# Side-chain replacements in an antibody Fv modelled against UPF0201 protein DRO73_04035

The binder covered a patch of β-strands and adjoining loops, mixing hydrophobic, acidic and basic side chains, on UPF0201 protein DRO73_04035 from a Thorarchaeota archaeon. All structures and binding effects described here were predicted by computation, and none was measured.

Target sequence, possibly one domain of the protein: MRLQRCSSKMLVDITCSIYPTEDTHLVSTAMKNLFPTADIEVDDNTIHTTLASRDDVEWLRSRIFELRIIDATRSRLQANVRGASTRLLLDKQAALFGRVRIVDDSEESPPLGCIEVSFRFNRLSGLEDFMRWFTPPTENGHVVD

Starting antibody Fv: VH: QVQLQESGPGLVAPSQSLSITCTVSGFSLTTAEVNWVRQPPGKGLEWLGMINKDGNTDYNSALKSRLSISKDNSKSQVFLKMNSLHTDDTARYYCARVLHKLIKYWGQGTTLTVSS VL: DIVLTQSPASLSASVGETVTITCRASGNINNKLAWYQQKQGKSPQLLVYYSFVLIDGVPSRFSGSGSGTQYSLKINSLQPEDFGSYYCQHYYNYPRTFGGGTKLEIK

Predicted complex (target, then binder):
Amino acid sequence: MRLQRCSSKMLVDITCSIYPTEDTHLVSTAMKNLFPTADIEVDDNTIHTTLASRDDVEWLRSRIFELRIIDATRSRLQANVRGASTRLLLDKQAALFGRVRIVDDSEESPPLGCIEVSFRFNRLSGLEDFMRWFTPPTENGHVVD
Amino acid sequence: QVQLQESGPGLVAPSQSLSITCTVSGFSLTTAEVNWVRQPPGKGLEWLGMINKDGNTDYNSALKSRLSISKDNSKSQVFLKMNSLHTDDTARYYCARVLHKLIKYWGQGTTLTVSS
Amino acid sequence: DIVLTQSPASLSASVGETVTITCRASGNINNKLAWYQQKQGKSPQLLVYYSFVLIDGVPSRFSGSGSGTQYSLKINSLQPEDFGSYYCQHYYNYPRTFGGGTKLEIK
Repeated sequence: MRLQRCSSKMLVDITCSIYPTEDTHLVSTAMKNLFPTADIEVDDNTIHTTLASRDDVEWLRSRIFELRIIDATRSRLQANVRGASTRLLLDKQAALFGRVRIVDDSEESPPLGCIEVSFRFNRLSGLEDFMRWFTPPTENGHVVD
Repeated sequence: QVQLQESGPGLVAPSQSLSITCTVSGFSLTTAEVNWVRQPPGKGLEWLGMINKDGNTDYNSALKSRLSISKDNSKSQVFLKMNSLHTDDTARYYCARVLHKLIKYWGQGTTLTVSS
Repeated sequence: DIVLTQSPASLSASVGETVTITCRASGNINNKLAWYQQKQGKSPQLLVYYSFVLIDGVPSRFSGSGSGTQYSLKINSLQPEDFGSYYCQHYYNYPRTFGGGTKLEIK
């Protein structure tokens, strides 16, 4: 029973632009590769999906652990906090091949842009709990808790 | 930039029919849902119906027998038709673009007055 | 059809006060609830979706809450630009419906 989590609410908004040179099916595939449970909605030049549980982002979390980029990911999430929300930018082309590449907001965007993953919470404590779970503390790149 | 603009007859007699045109720009009707909403003077918003990207429609249950929504994708136009008008149909009529199941972009609305 | 009952219908408040508007659904809508603001003479604007998520640019003094059939919008420290009408709307299924509205007036 997860009583401590019952009062916290999360929404994950995931968006990606479709550039004129791109195939909508391939852009949708890129998103589904990173978020296998996504039910993708296409609106003109954008694809979108909404997810609501930690299970829905578990594949991405596991890949971040395997790639040993937990600290980099935590740093990006911390830098992007706005109220009770944060975001992560993922390279769209890497995602097409099932790969995770986190893009630094302060650096040059990839040529075909990013998948934007916004994590939204009803209160700041929920965001903080999520970040501790998603990117737990590490020593020398290894999870310690 | 997303824009929607309604145009209609302004004044119509009771028992006649209404036709309002919504002209859109900045997005394609082949990928987007449009909703119709009305607001009687001094009153609240009333959802009328929708037409989705595939041309499928759904309507306010109380008005369904009098409403028809259609579109012309090539002209970027959505049409609202309502038959057998009553004075209670006097309202400001909006068309609006749905994004992610939510009404996000609204036209400025056009006023219909039903009066003899 | 899901009916939304919004209260109060009108409310007078002073700048700096905190107000709460409620929206009750006739059936479970699973947080598929939006809040719209409409200023005098303008089209409505989306403020909140999924019961609690603020649209970008909406001030943090706005907060949404609720679940199941009971939802609310709270505005802390009212500012002059917050006066107008507020509507809840569900997007759980078709048809969509709006609440009856709340007119928030300056005291």

Residues were numbered sequentially along each chain, without an antibody numbering scheme. Binder residues are labelled VH or VL. Each mutant was built on and compared with the reference, meaning the best design up to that point.

In the starting model, CDR-H3 lay against target Asp43 and His48. VL covered the target segment from Lys9 to Asp13 and the neighbouring stretch from Arg120 to Asn122.

## 1. VH position 26

Replacing VH glycine 26 with glutamate rendered the binder no more or less sticky toward the target in the prediction. Neither residue at this CDR-H1 position made steady contact with the target, so the added charge apparently had no partner. The starting design remained the reference.

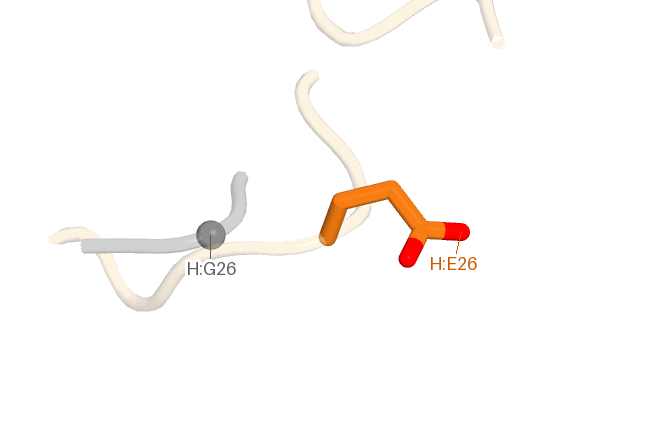
VH glycine 26 to glutamate, with no target residue close enough to draw; close-ups show old side chains in gray, new ones in orange and target residues in blue. Only one of the repeated predictions is pictured each time, with dashes for its possible hydrogen bonds; only those that persist from model to model count as bonds in the text.

## 2. VH position 26 and VL position 49

When the binder took on VH glycine 26 to aspartate and VL tyrosine 49 to phenylalanine, its predicted engagement was impaired. VL Tyr49, a framework residue, had rested against target Leu11 and hydrogen-bonded to Asp13 and Arg120. The mutant could not be placed reliably on the target, leaving its contacts unknown. Because an acid had been tolerated at VH 26, the VL replacement was the likelier cause, although it was not isolated. Both were discarded.

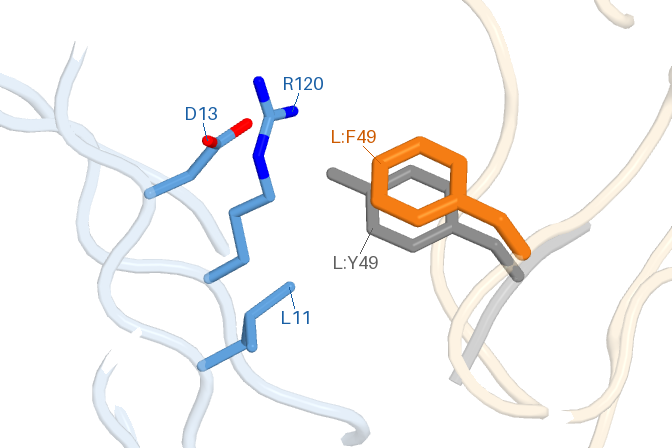
VL tyrosine 49 to phenylalanine, with target Leu11, Asp13 and Arg120.

## 3. VL positions 52 and 53

For predicted binding, VL phenylalanine 52 to tryptophan together with VL valine 53 to alanine was about neutral. In CDR-L2, VL Phe52 had lain against target Lys9, Met10, Phe121 and Asn122, and the larger tryptophan also reached Leu11 and Arg120. VL Val53 had covered those latter residues, whereas alanine only grazed Leu11. One side chain may have made up for the other. The reference was unchanged.

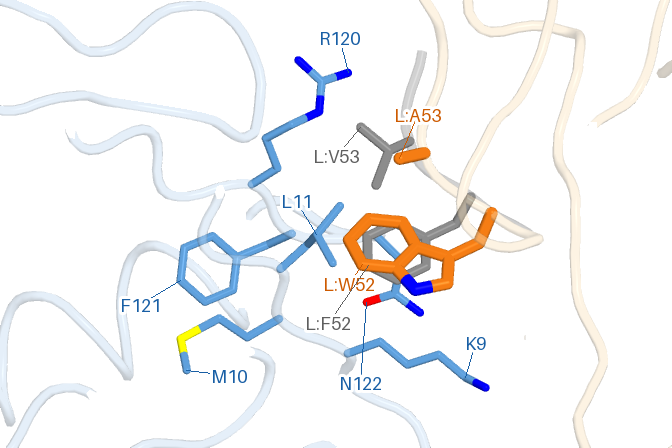
VL phenylalanine 52 to tryptophan and valine 53 to alanine, with target Lys9 to Leu11 and Arg120 to Asn122.

## 4. VH position 31

The mutant carrying VH threonine 31 to serine was predicted to bind about as tightly as the reference. The threonine, in CDR-H1, had only brushed target Val42, Asp43 and Asp44. Serine formed hydrogen bonds with the Asp44 backbone, including through its own main chain, and VH Arg97 gained a salt bridge to target Asp43. These additions brought no evident benefit, and the replacement was not kept.

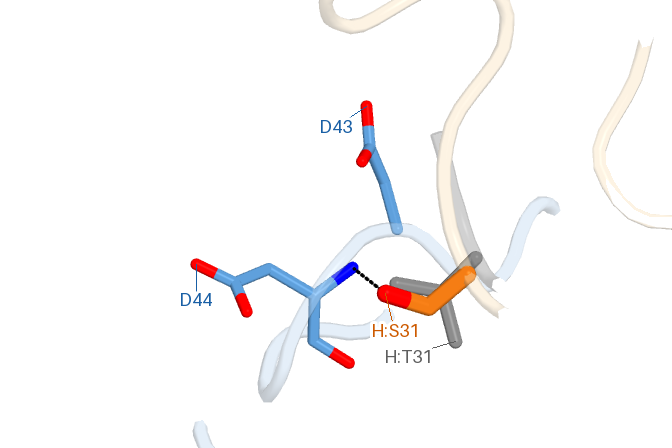
VH threonine 31 to serine, with target Asp43 and Asp44.

## 5. VH position 100

VH histidine 100 to arginine rendered the binder stickier toward the target in the model. Arginine at this CDR-H3 position kept the backbone hydrogen bond to target Asp43 and the packing against His48, but lost the side-chain hydrogen bonds to both. The contacts therefore did not explain the gain, although a positive charge plausibly suited the acidic surroundings of target Glu41 and Asp43. This mutant became the reference.

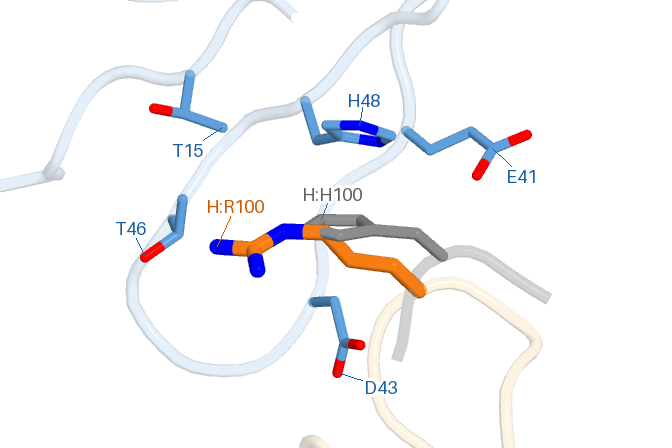
VH histidine 100 to arginine, with target Thr15, Glu41, Asp43, Thr46 and His48.

## 6. VH position 58

With VH aspartate 58 changed to alanine, predicted engagement was essentially preserved. This CDR-H2 position had no lasting contact with the target before or after, which probably explained why removing its charge mattered little. The reference stood.

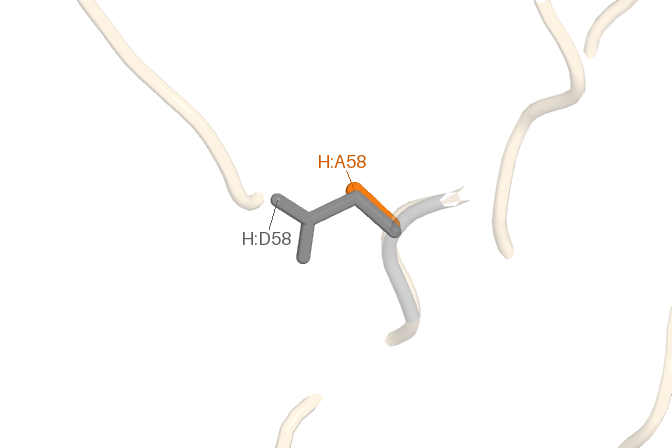
VH aspartate 58 to alanine, with no target residue near enough to be shown.

## 7. VL positions 49 and 51

VL tyrosine 49 to phenylalanine combined with VL serine 51 to arginine was strongly detrimental to predicted binding. No dependable binding arrangement emerged. Phenylalanine again removed the hydroxyl directed at target Asp13 and Arg120. VL Ser51, in CDR-L2, had lightly touched target Lys9, so arginine there may have added crowding and charge repulsion. The effects could not be separated, and neither replacement was retained.

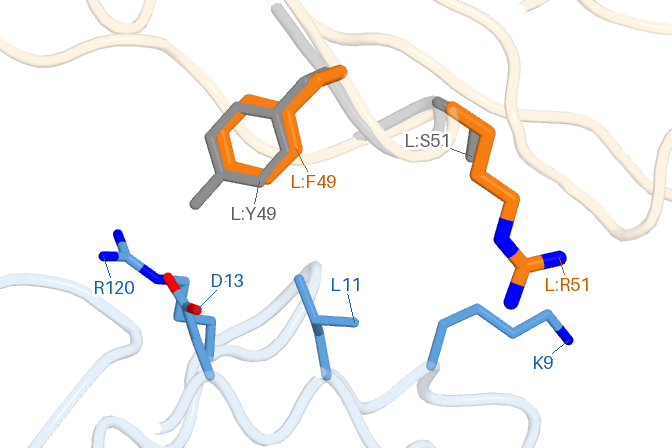
VL tyrosine 49 to phenylalanine and serine 51 to arginine, with target Lys9, Leu11, Asp13 and Arg120.

## 8. VL positions 50 and 52

The mutant with VL tyrosine 50 to alanine and VL phenylalanine 52 to leucine was predicted to bind far less tightly than the reference. VL Tyr50 had leaned on target Leu11, while VL Phe52 had spanned Lys9, Met10, Phe121 and Asn122. Without these rings, the model found no reliable placement for the binder. This suggested that aromatic coverage by CDR-L2 mattered, without showing which ring mattered more. The mutant was dropped.

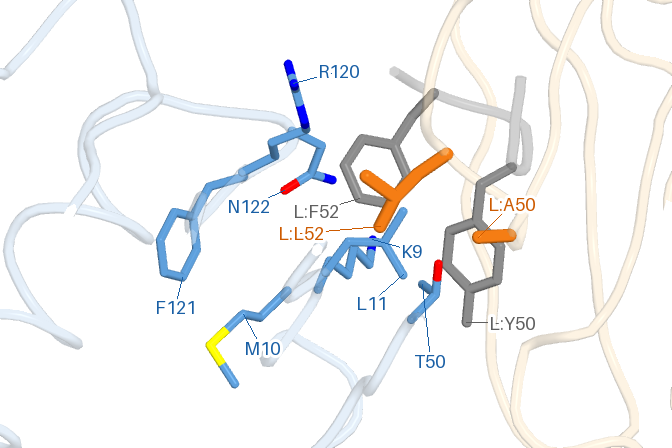
VL tyrosine 50 to alanine and phenylalanine 52 to leucine, with target Lys9 to Leu11, Thr50 and Arg120 to Asn122.

## 9. VH position 32 and VL position 31

Together, VH alanine 32 to serine and VL asparagine 31 to aspartate made the modelled binder stickier. In CDR-L1, the hydrogen bond from VL Asn31 to target Lys9 became a salt bridge. In CDR-H1, alanine had skimmed target Asp43, and serine only skimmed Asp43 and Asp44. VL Phe52 also gained contact with target Arg120. The charge pair offered a plausible explanation, but neither replacement was tested alone. Both entered the reference.

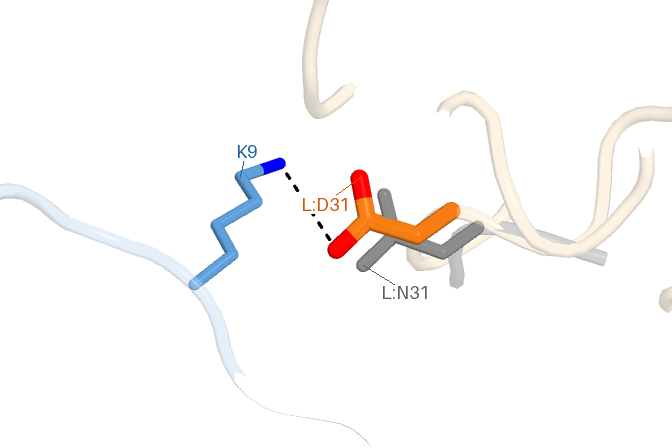
VL asparagine 31 to aspartate, with target Lys9.

## 10. VH position 100 and VL position 50

When the binder took on VH arginine 100 to tyrosine and VL tyrosine 50 to arginine, its predicted engagement was impaired. VH Tyr100 still met target His48, and added packing and a backbone hydrogen bond at Asp43. VL Arg50 stayed against target Leu11. Elsewhere, VH Arg97 came against target Asp44, and VL Phe52 lost Arg120. Removing a positive charge from the acidic region, or placing one on a hydrophobic leucine, could each have been costly. The reference was retained.

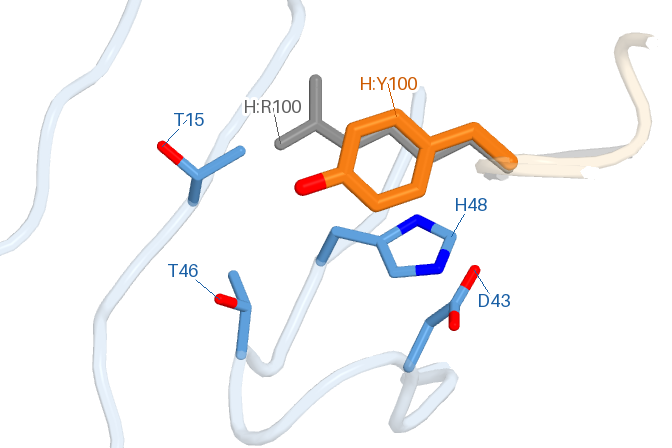
VH arginine 100 to tyrosine, with target Thr15, Asp43, Thr46 and His48.

## 11. VL position 49

For predicted binding, VL tyrosine 49 to tryptophan was beneficial. Tryptophan gave up the hydrogen bonds to target Asp13 and Arg120 but lay across Leu11, Asp13 and Thr50. VH Arg100 also gained a salt bridge to target Asp13 and a hydrogen bond to His48.

The tyrosine hydroxyl was thus dispensable in this setting. Broader packing and the new charge pair may have outweighed its loss, whereas the smaller phenylalanine would have offered no added surface. The mutant became the reference.

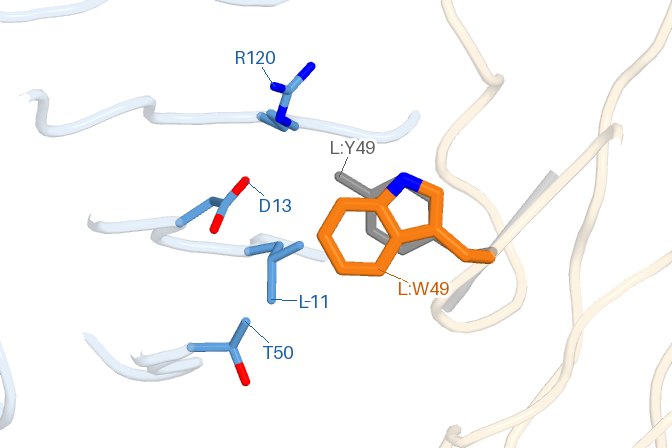
VL tyrosine 49 to tryptophan, with target Leu11, Asp13, Thr50 and Arg120.

## 12. VH position 53

The VH lysine 53 to arginine mutant was expected to bind about as tightly as the reference. Lysine, in CDR-H2, had made only glancing contact with target Val42, while arginine hydrogen-bonded to its backbone. The charge was unchanged, and this peripheral bond seemed to add little. Lysine was kept.

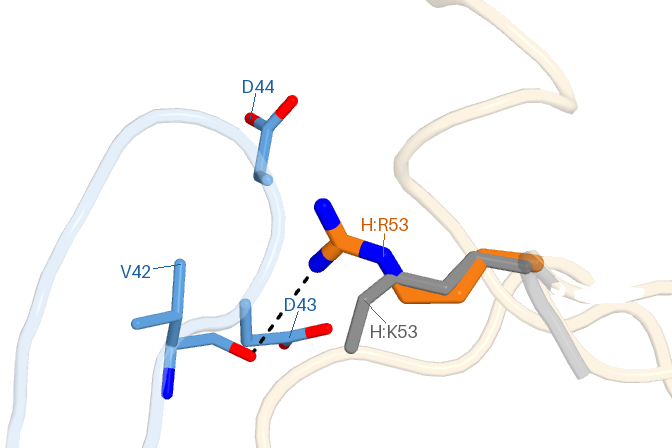
VH lysine 53 to arginine, with target Val42, Asp43 and Asp44.

## 13. VH positions 31 and 32

VH threonine 31 to lysine with VH serine 32 to asparagine rendered the binder stickier in the prediction. Both old residues had sat loosely beside target Asp44. VH Lys31 now packed against it, formed a main-chain hydrogen bond with it and hydrogen-bonded to target Asn45. VH Asn32 both packed against and hydrogen-bonded to Asp44. The longer polar side chains appeared to grip this loop better, though their separate shares were unknown. Both were carried forward.

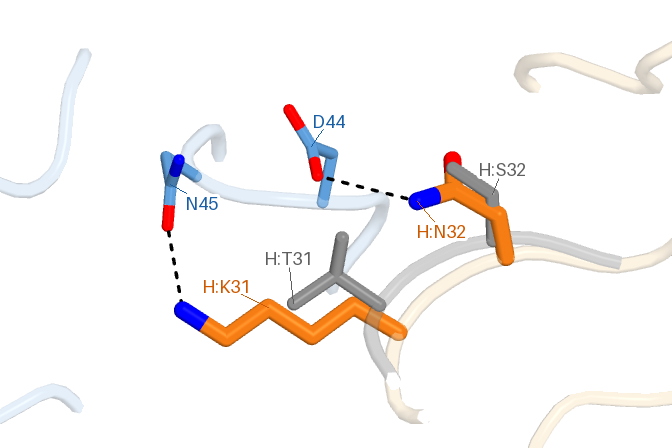
VH threonine 31 to lysine and serine 32 to asparagine, with target Asp44 and Asn45.

## 14. VH position 32 and VL position 52

With VH asparagine 32 to alanine and VL phenylalanine 52 to tryptophan, predicted engagement was impaired. Alanine lost the hold on target Asp44. Tryptophan kept the contacts of phenylalanine and added target Leu11, but VL Trp49 lost target Asp13 and VL Val53 lost Arg120. VL Trp52 had been tolerated earlier beside a smaller neighbour, so crowding may have contributed along with the lost asparagine. The reference did not change.

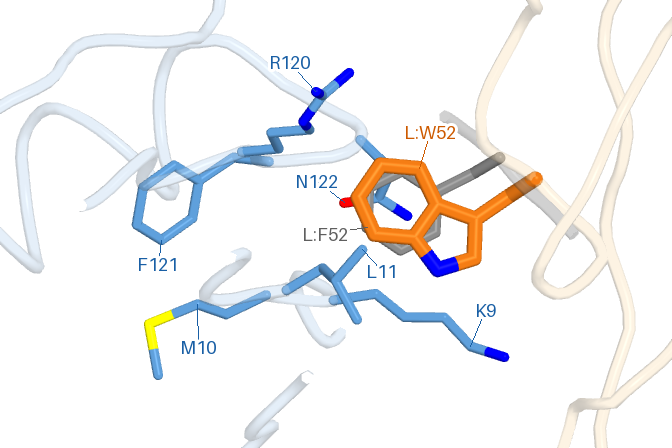
VL phenylalanine 52 to tryptophan, with target Lys9 to Leu11 and Arg120 to Asn122.

## 15. VH position 99

VH leucine 99 to tyrosine was roughly neutral for predicted binding. The CDR-H3 leucine had only grazed target Asp43 in the reference, and tyrosine rested more fully against it. Extra aromatic surface beside a carboxylate apparently offered little, and the replacement was not adopted.

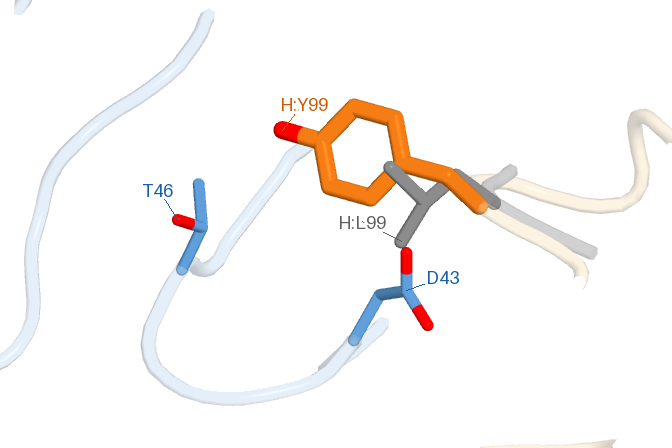
VH leucine 99 to tyrosine, with target Asp43 and Thr46.

## The final design and the target's preferences

The best design was mutant 13, which was predicted to bind far better than the starting Fv, with a confidently modelled interface. It differed from the start by VH Lys31, Asn32 and Arg100 and by VL Asp31 and Trp49.

Final sequence: VH: QVQLQESGPGLVAPSQSLSITCTVSGFSLTKNEVNWVRQPPGKGLEWLGMINKDGNTDYNSALKSRLSISKDNSKSQVFLKMNSLHTDDTARYYCARVLRKLIKYWGQGTTLTVSS VL: DIVLTQSPASLSASVGETVTITCRASGNINDKLAWYQQKQGKSPQLLVWYSFVLIDGVPSRFSGSGSGTQYSLKINSLQPEDFGSYYCQHYYNYPRTFGGGTKLEIK

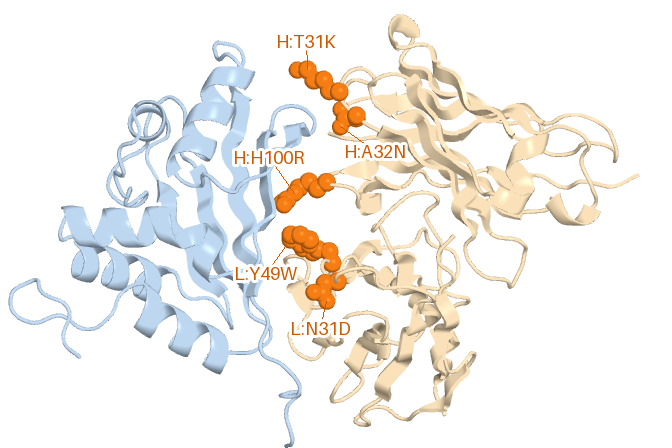
The final complex, with the target in pale blue, the binder in pale orange and side chains that differ from the start as orange spheres.

The predictions favored aromatic coverage around target Leu11. A large ring at VL 49 and tyrosine at VL 50 covered that residue, while VL Phe52 spanned target Lys9, Met10 and Arg120 to Asn122, and VL Val53 lay against Arg120. Target Lys9 was suited by an acid at VL 31 and also bonded to the backbone of VL Gly66.

On the acidic side, the predictions favored basic and polar VH residues. VH Arg100 paired with target Asp13 and contacted Asp43 and His48, VH Lys101 paired with target Glu41, and VH Arg97 with target Asp44. VH Lys31 and Asn32 held the loop at target Asp44 and Asn45.

The models argued against phenylalanine at VL 49, arginine at VL 50 or 51, smaller side chains at VL 50 and 52, tyrosine at VH 100, and alanine at VH 32 together with tryptophan at VL 52, although all of these were tested only in pairs. The single replacements tried at VH 26, 53, 58 and 99 offered no predicted advantage.